User: The target is an HPr-rel-A system PqqD family protein from Streptomyces.

Target sequence: MTLRLHDHVSTTETEYGVVALDQRTGRYWQLTASAAVVVTALARGATAEEAAKALTDRYDVDAERARGDVEALIGSLRSAGLVAR

Starting minibinder: MEELLKEAEKFIRENYDLSEVTIRTSVTLFKHIVQKYVNHGLTKEEDVDVEAVAKRAVKVIDIAKKKAIANGGPEYGKNFDSIYEITEEQFNQ

Predicted structure:
Amino acid sequence: MTLRLHDHVSTTETEYGVVALDQRTGRYWQLTASAAVVVTALARGATAEEAAKALTDRYDVDAERARGDVEALIGSLRSAGLVAR
Amino acid sequence: MEELLKEAEKFIRENYDLSEVTIRTSVTLFKHIVQKYVNHGLTKEEDVDVEAVAKRAVKVIDIAKKKAIANGGPEYGKNFDSIYEITEEQFNQ
Repeated sequence: MTLRLHDHVSTTETEYGVVALDQRTGRYWQLTASAAVVVTALARGATAEEAAKALTDRYDVDAERARGDVEALIGSLRSAGLVAR
Repeated sequence: MEELLKEAEKFIRENYDLSEVTIRTSVTLFKHIVQKYVNHGLTKEEDVDVEAVAKRAVKVIDIAKKKAIANGGPEYGKNFDSIYEITEEQFNQ
């Protein structure tokens, strides 16, 4: 299952991450650069494991922490109402 | 919409001392804010308060940049709590 932002969530890429606007609620969210890496991978059909590898390839972080952080980000996105599934 | 974007960019350049990247980013967010108002029937494009929305866009981008820097910038953050809401209270900081 592909992680997908709601159609009413627009994104603005920045030098330091992504600013998301939830157009339904008018609320703004900031995603850091590392979070944007994860979201991009998942949106393209990557598994959570593949997204964690994208983090370990890019940052000095071990696989166990990266995997836990990917799962935590997915939970946060759902709690914020930003993802469709 | 292109006319509004040009007007917003002109306002931003005249009123703020920002890099080209930051100006471009702010104009993009401006577009998304206008789309929100239009898509929800809150206003028409011709009735958009360009200066008010442009100021909002610049402020949101500034806050997001400052938060990203405080959380370690492009580096992997200590707790990887990498999504934060930008609230009205923060606009006054």

All structures and binding effects here come from computation, not measurement.

Suppose F80I+E85Y is introduced into the binder. What happens to its binding?

Model: Little change is predicted, so the starting design remains the incumbent, the best so far. In a binder loop, I80 keeps F80's contacts with target S34 and D69 but trades A35 and L73 for L55. On the binder's strand, Y85 rests against target R27 and W29, giving up E85's salt bridge to R27.

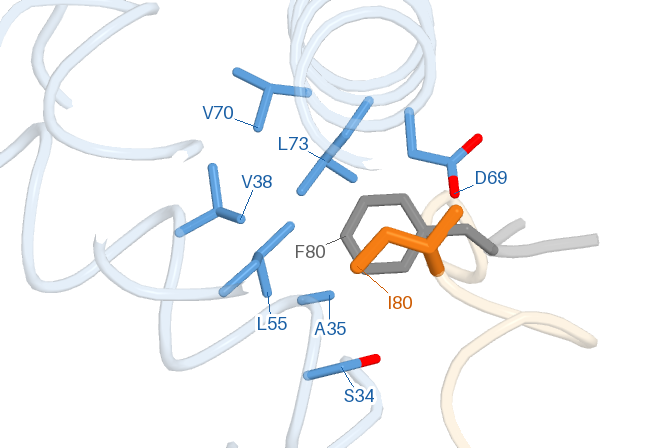
F80I near target S34, L55 and D69, with the old side chain gray, the new one orange and target residues blue. Dashes in these pictures mark polar contacts in a single prediction; the description keeps to bonds found in a majority of the models.

User: Is it true that K36Y would impair recognition of the target?

Model: No, predicted recognition improves, and this candidate becomes the incumbent. In binder helix 2, K36 touches only target Q23. Y36 lies against target Q23, T25 and G26 and adds a backbone hydrogen bond with Q23, while binder H40 gains a bond to the backbone of target R24. A broad ring probably covers this turn better than a flexible lysine.

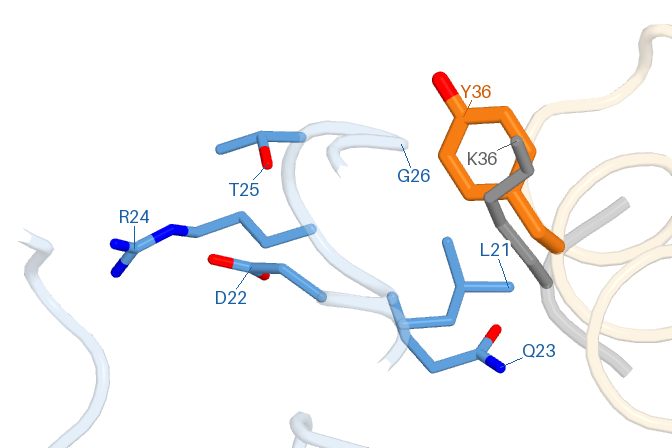
K36Y beside target Q23, R24, T25 and G26.

User: Does E85W reduce the binder's affinity for the target?

Model: No, predicted affinity seems steady, and the incumbent stays. The tryptophan leans on target R27 but loses the salt bridge and the contact with target W29. The charge pair appears replaceable.

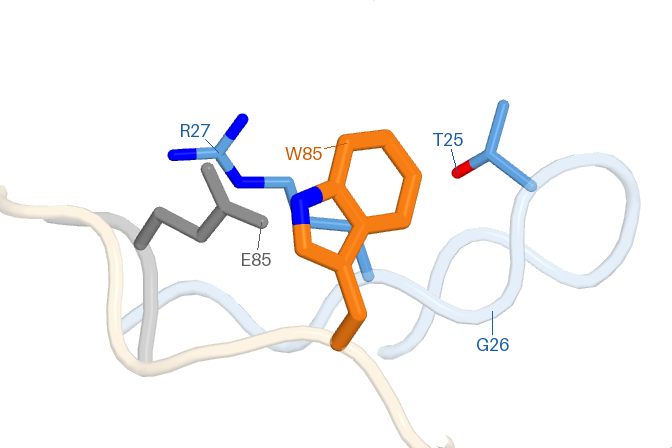
E85W near target R27, with the old binder laid onto the new pose.

User: Can H32L+S82I be regarded as beneficial for engagement of the target?

Model: No, it is predicted to be inconsequential and is not kept. In helix 2, L32 preserves the histidine's contact with target S10 and backbone bond with Q23, and also reaches T11. In the loop, I82 retains the backbone pairing with target T32 and adds nonpolar contact with A35 and L73, for no net benefit.

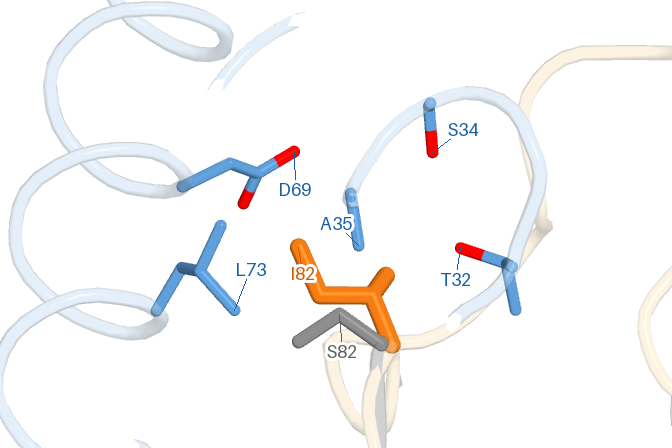
S82I beside target T32, A35 and L73.

User: How does the I83H candidate stack up against the incumbent on binding?

Model: Roughly level in the predictions, so I83 stays. On the binder's strand, isoleucine sits against target W29 and L31. Histidine keeps W29 and exchanges L31 for the polar S76. Binder S82 also loses its backbone pairing with target T32, without an evident penalty.

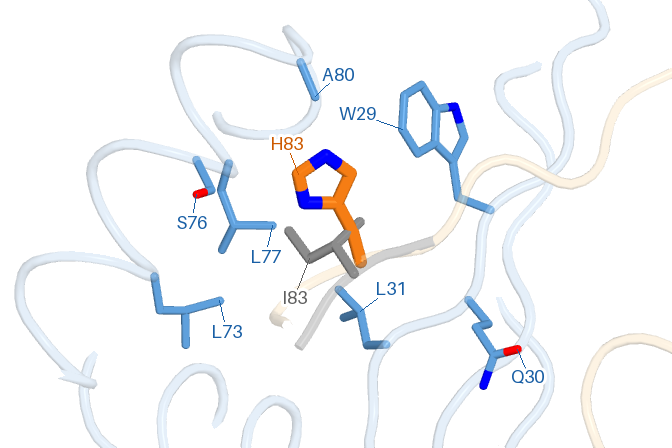
I83H among target W29, L31 and S76.

User: Assess whether V60I+K78G damages binding to the target.

Model: It doesn't; modelled binding is stable, and the incumbent stands. In helix 3, I60 meets target Y28 as valine does. The loop's hydrogen bond to target R65 uses the backbone at binder position 78, so glycine can make it too.

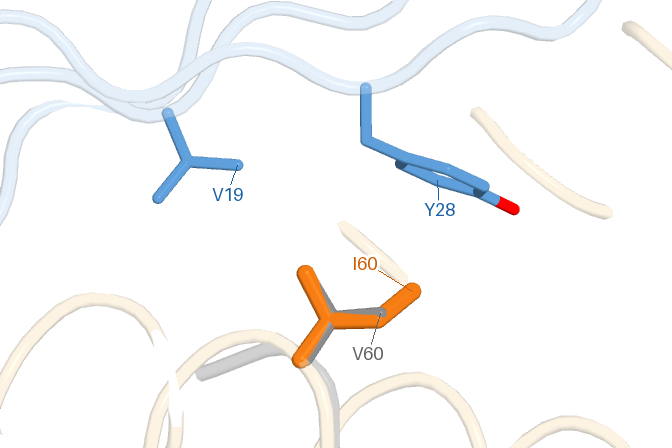
V60I near target V19 and Y28.

User: Suppose Y36F is introduced. What happens to binding?

Model: Hardly any change is expected, and Y36 is retained. Phenylalanine covers the same target residues, Q23, T25 and G26, and keeps the backbone bond. This suggests that tyrosine's advantage over lysine comes from the ring, with little owed to the hydroxyl.

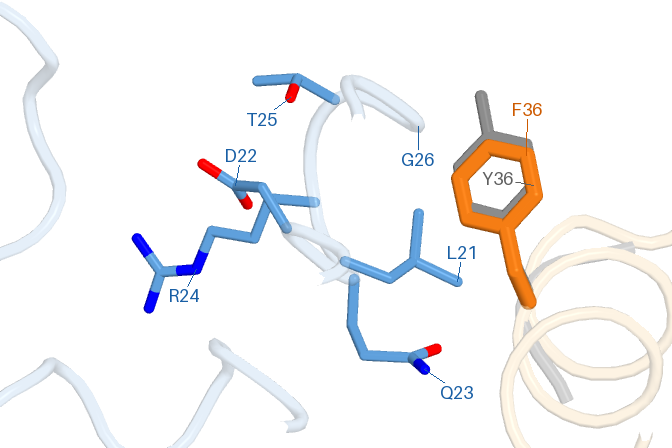
Y36F beside target Q23, T25 and G26.

User: K67L would impair recognition of the target. True?

Model: Not true; computed recognition stays steady, and the incumbent holds. Both side chains only graze target Q30 from helix 3. Binder A64 loses a hydrogen bond to Q30 and binder Y84 loses contact with it, apparently at little cost.

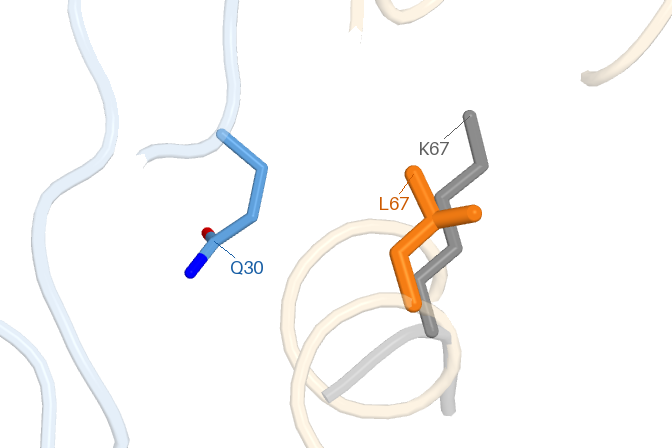
K67L near target Q30.

User: Does L29V+I61A reduce affinity for the target?

Model: Yes, predicted affinity decreases, so the pair is dropped. Binder L29 and I61 converge on target V19 from helices 2 and 3. The shorter V29 merely brushes target T12, and A61 has no lasting contact. Uncovering the hydrophobic V19 is a plausible cause, though neither substitution is tested alone.

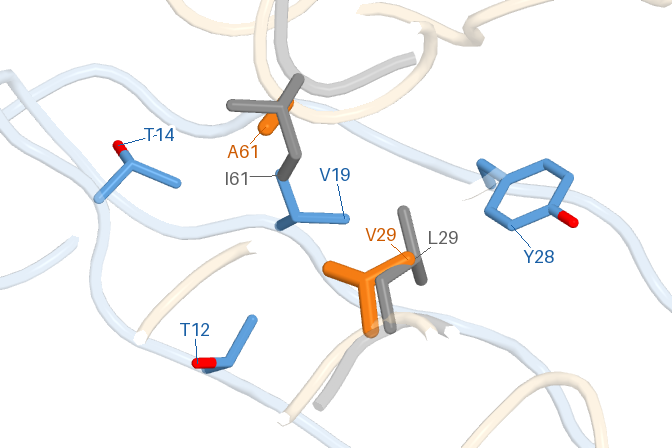
L29V+I61A with target T12, T14, V19 and Y28.

User: Can K78D+F80K be regarded as beneficial for engagement?

Model: No, the predicted effect is negligible, and the incumbent remains. D78 loses the backbone bond to target R65, and K80 gives up the phenylalanine's contacts with target S34, D69 and L73. These loop contacts seem to contribute little.

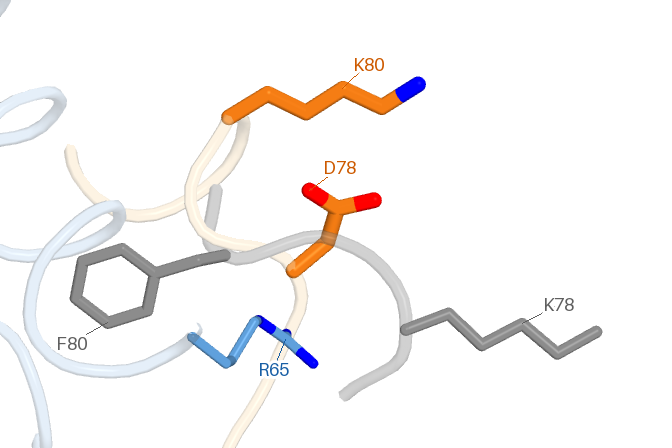
K78D+F80K near target R65, with the old binder laid onto the new pose.

User: How does A64G+S82P compare with the incumbent on binding?

Model: About level, as modelled, so neither is adopted. In helix 3, glycine loses the alanine's packing and backbone bond with target Q30. P82 keeps the backbone pairing with target T32 and reaches A35 and L73. The effects may be small, or they may cancel.

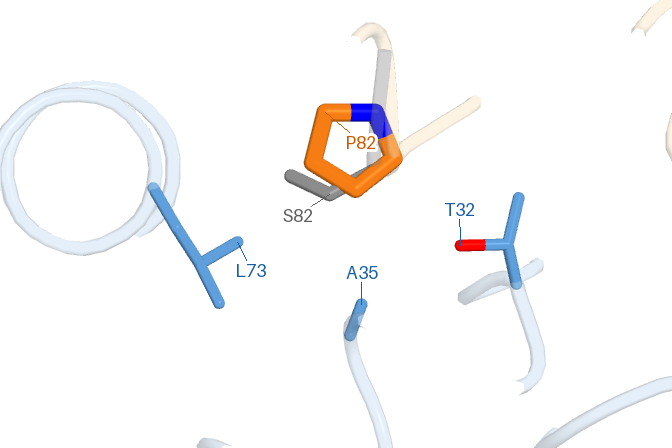
S82P beside target T32, A35 and L73.

User: Assess whether F80K+I86W damages binding.

Model: It doesn't; predicted binding holds, and the incumbent is unchanged. K80 again loses the phenylalanine's contacts. Just past the strand, W86 keeps the isoleucine's packing and backbone pairing with target Y28, extends to V19 and Q30, and hydrogen-bonds to Q30. Binder L29 and I61 lose target V19, and binder I33 loses target Y28, so the bulky ring may simply replace existing packing.

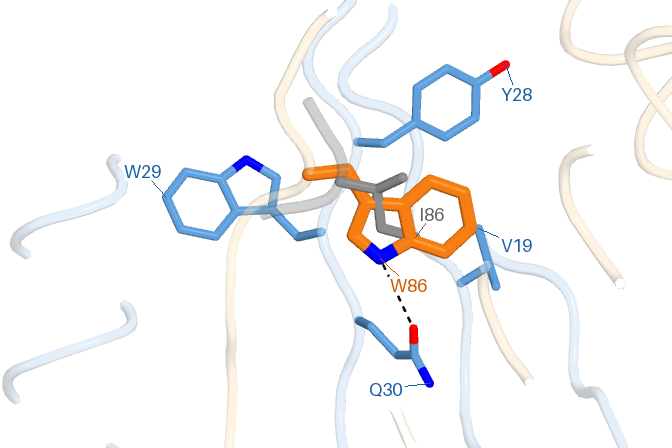
I86W among target V19, Y28 and Q30.

User: Suppose K78S+D81A is introduced. What happens to binding?

Model: It is predicted to improve, making this candidate the incumbent. S78 lets go of target R65. Whereas D81 only skims target T32, A81 settles against target S34 and A35 and forms a backbone hydrogen bond with S34. Binder F80 and S82 also gain backbone bonds with target T32. Replacing a charged side chain with a methyl group may let the loop lie closer, although the pairing prevents crediting D81A alone.

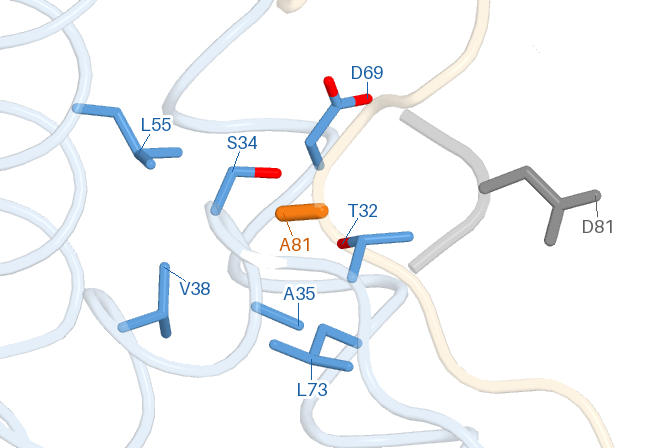
D81A near target T32, S34 and A35, with the old binder laid onto the new pose.

User: S82A would impair recognition of the target. True?

Model: Not true; recognition is expected to stay steady, and S82 is kept. Alanine preserves the bonds with target T32, which run through the binder's backbone. That fits the tolerance of isoleucine and proline here in earlier pairs.

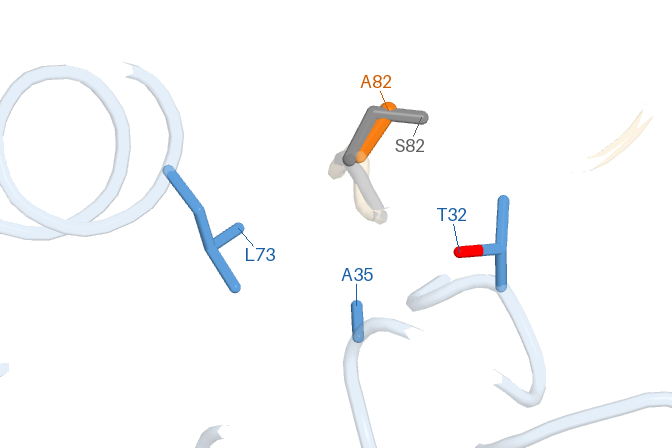
S82A beside target T32, A35 and L73.

User: Does I33L+R56A reduce affinity for the target?

Model: Yes, predicted affinity falls sharply, and the incumbent stays. In helix 2, L33 still touches target Y28 and adds L21. In helix 3, A56 loses the arginine's glancing contact with target Y28, and binder F91 also leaves that ring. Disturbed packing around Y28 may contribute, but these modest changes do not fully explain so large a loss or show which substitution causes it.

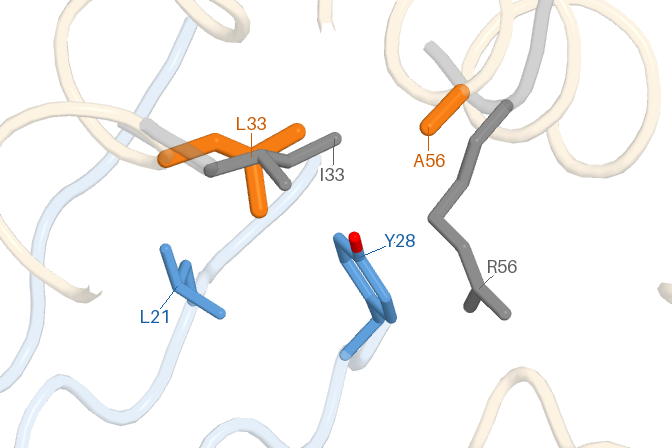
I33L+R56A with target L21 and Y28.

User: Can T28V+A81Q be regarded as beneficial for engagement?

Model: No, it is predicted to be detrimental and is set aside. In binder helix 2, V28 touches target T12 just as threonine does. Q81 loses the alanine's hold on target S34 and A35, and binder F80 and S82 lose their added bonds to target T32. Glutamine is uncharged yet sits as loosely as aspartate, suggesting that size matters here, though T28V may share the blame.

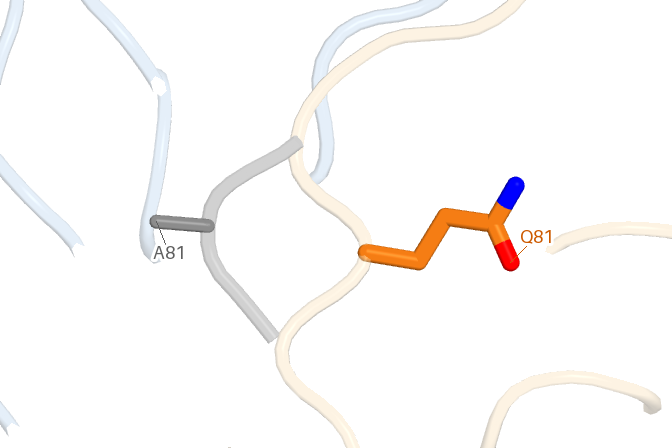
A81Q with the old binder laid onto the new pose and no target residue close enough to draw.

User: How does F80I alone stack up against the incumbent?

Model: Roughly level in computed binding, so F80 remains. Isoleucine loses the contact with target D69 but keeps the backbone bond to target T32. As with the lysine candidates, the ring at this position looks dispensable.

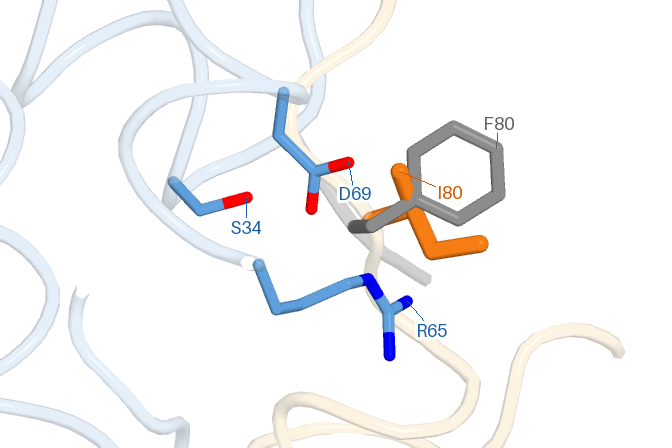
F80I near target S34, R65 and D69.

User: Assess whether H40N damages binding.

Model: It doesn't; binding is predicted to be stable, and H40 stays. From helix 2, asparagine supplies the same hydrogen bond to the backbone of target Q23, while the histidine's contact with target R24 disappears. A smaller hydrogen-bond donor seems sufficient.

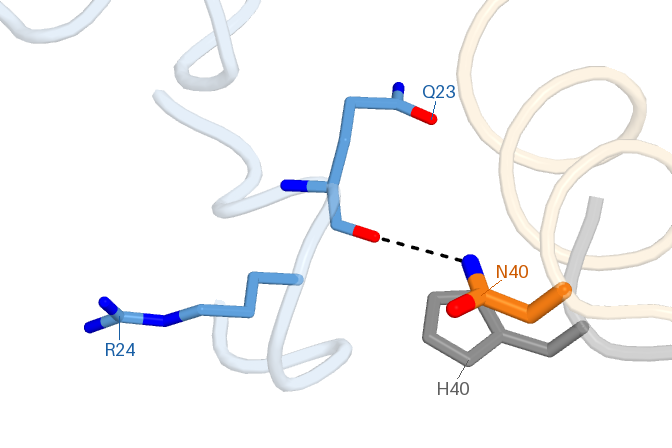
H40N beside target Q23 and R24.

User: Suppose F91I is introduced. What happens to binding?

Model: A large improvement is predicted, and this candidate becomes the incumbent. Both side chains meet target Y28 from binder helix 4, but with isoleucine present, binder R56 gains a hydrogen bond to Y28. The smaller, branched side chain may preserve hydrophobic contact while leaving the arginine room to approach.

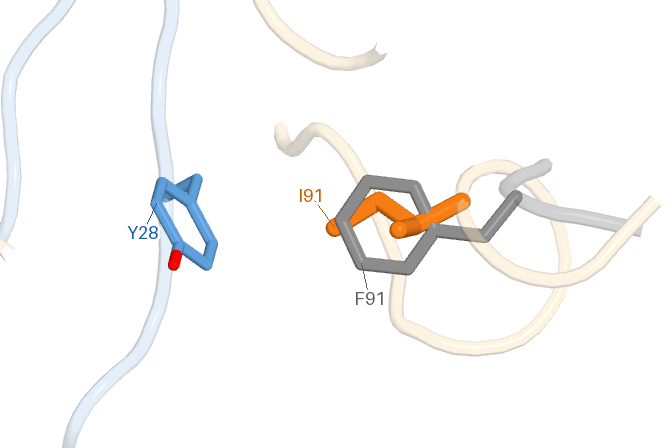
F91I beside target Y28.

User: Which design comes out best overall?

Model: The one carrying K36Y+K78S+D81A+F91I. It is predicted to bind far better than the start, and its interface is modelled with confidence.

Its sequence: MEELLKEAEKFIRENYDLSEVTIRTSVTLFKHIVQYYVNHGLTKEEDVDVEAVAKRAVKVIDIAKKKAIANGGPEYGSNFASIYEITEEQINQ

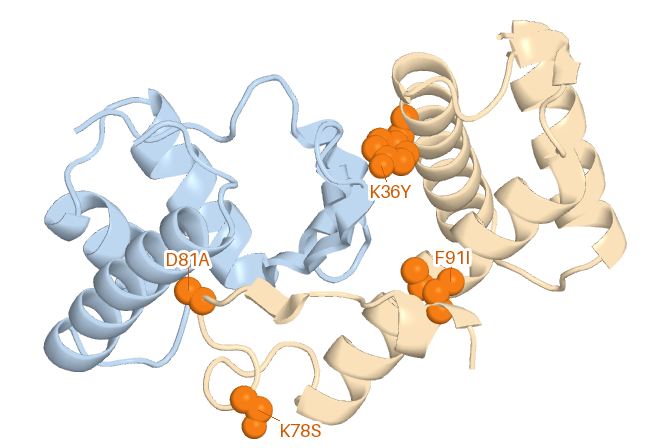
The final complex, with the target pale blue, the binder pale orange and side chains that differ from the start as orange spheres.

User: What does this target want from a binder?

Model: The predictions favor close packing around target Y28 and V19. Binder I33, V60, I86 and I91 surround Y28 with aliphatic side chains, R56 hydrogen-bonds to it, and binder L29 and I61 cover V19. At the target's Q23 to G26 turn, they favor an aromatic ring at binder position 36, with either histidine or asparagine serving at 40.

Binder S82, Y84 and I86 pair backbone to backbone with target T32, Q30 and Y28. Just before them, a small alanine at binder position 81, introduced alongside S78, appears to seat the loop against target S34 and A35. Binder Y76 also contacts target L55, Y59 and D69, but its importance is untested. Binder positions 80, 82, 83 and 85 accept the alternatives tried, with no predicted gain.

The predictions argue against shortening binder L29 and I61 together, against I33L+R56A and T28V+A81Q, and against phenylalanine in place of isoleucine at 91. They suggest choosing a side chain for its fit with its neighbors, since extra bulk and extra contacts often bring no predicted benefit.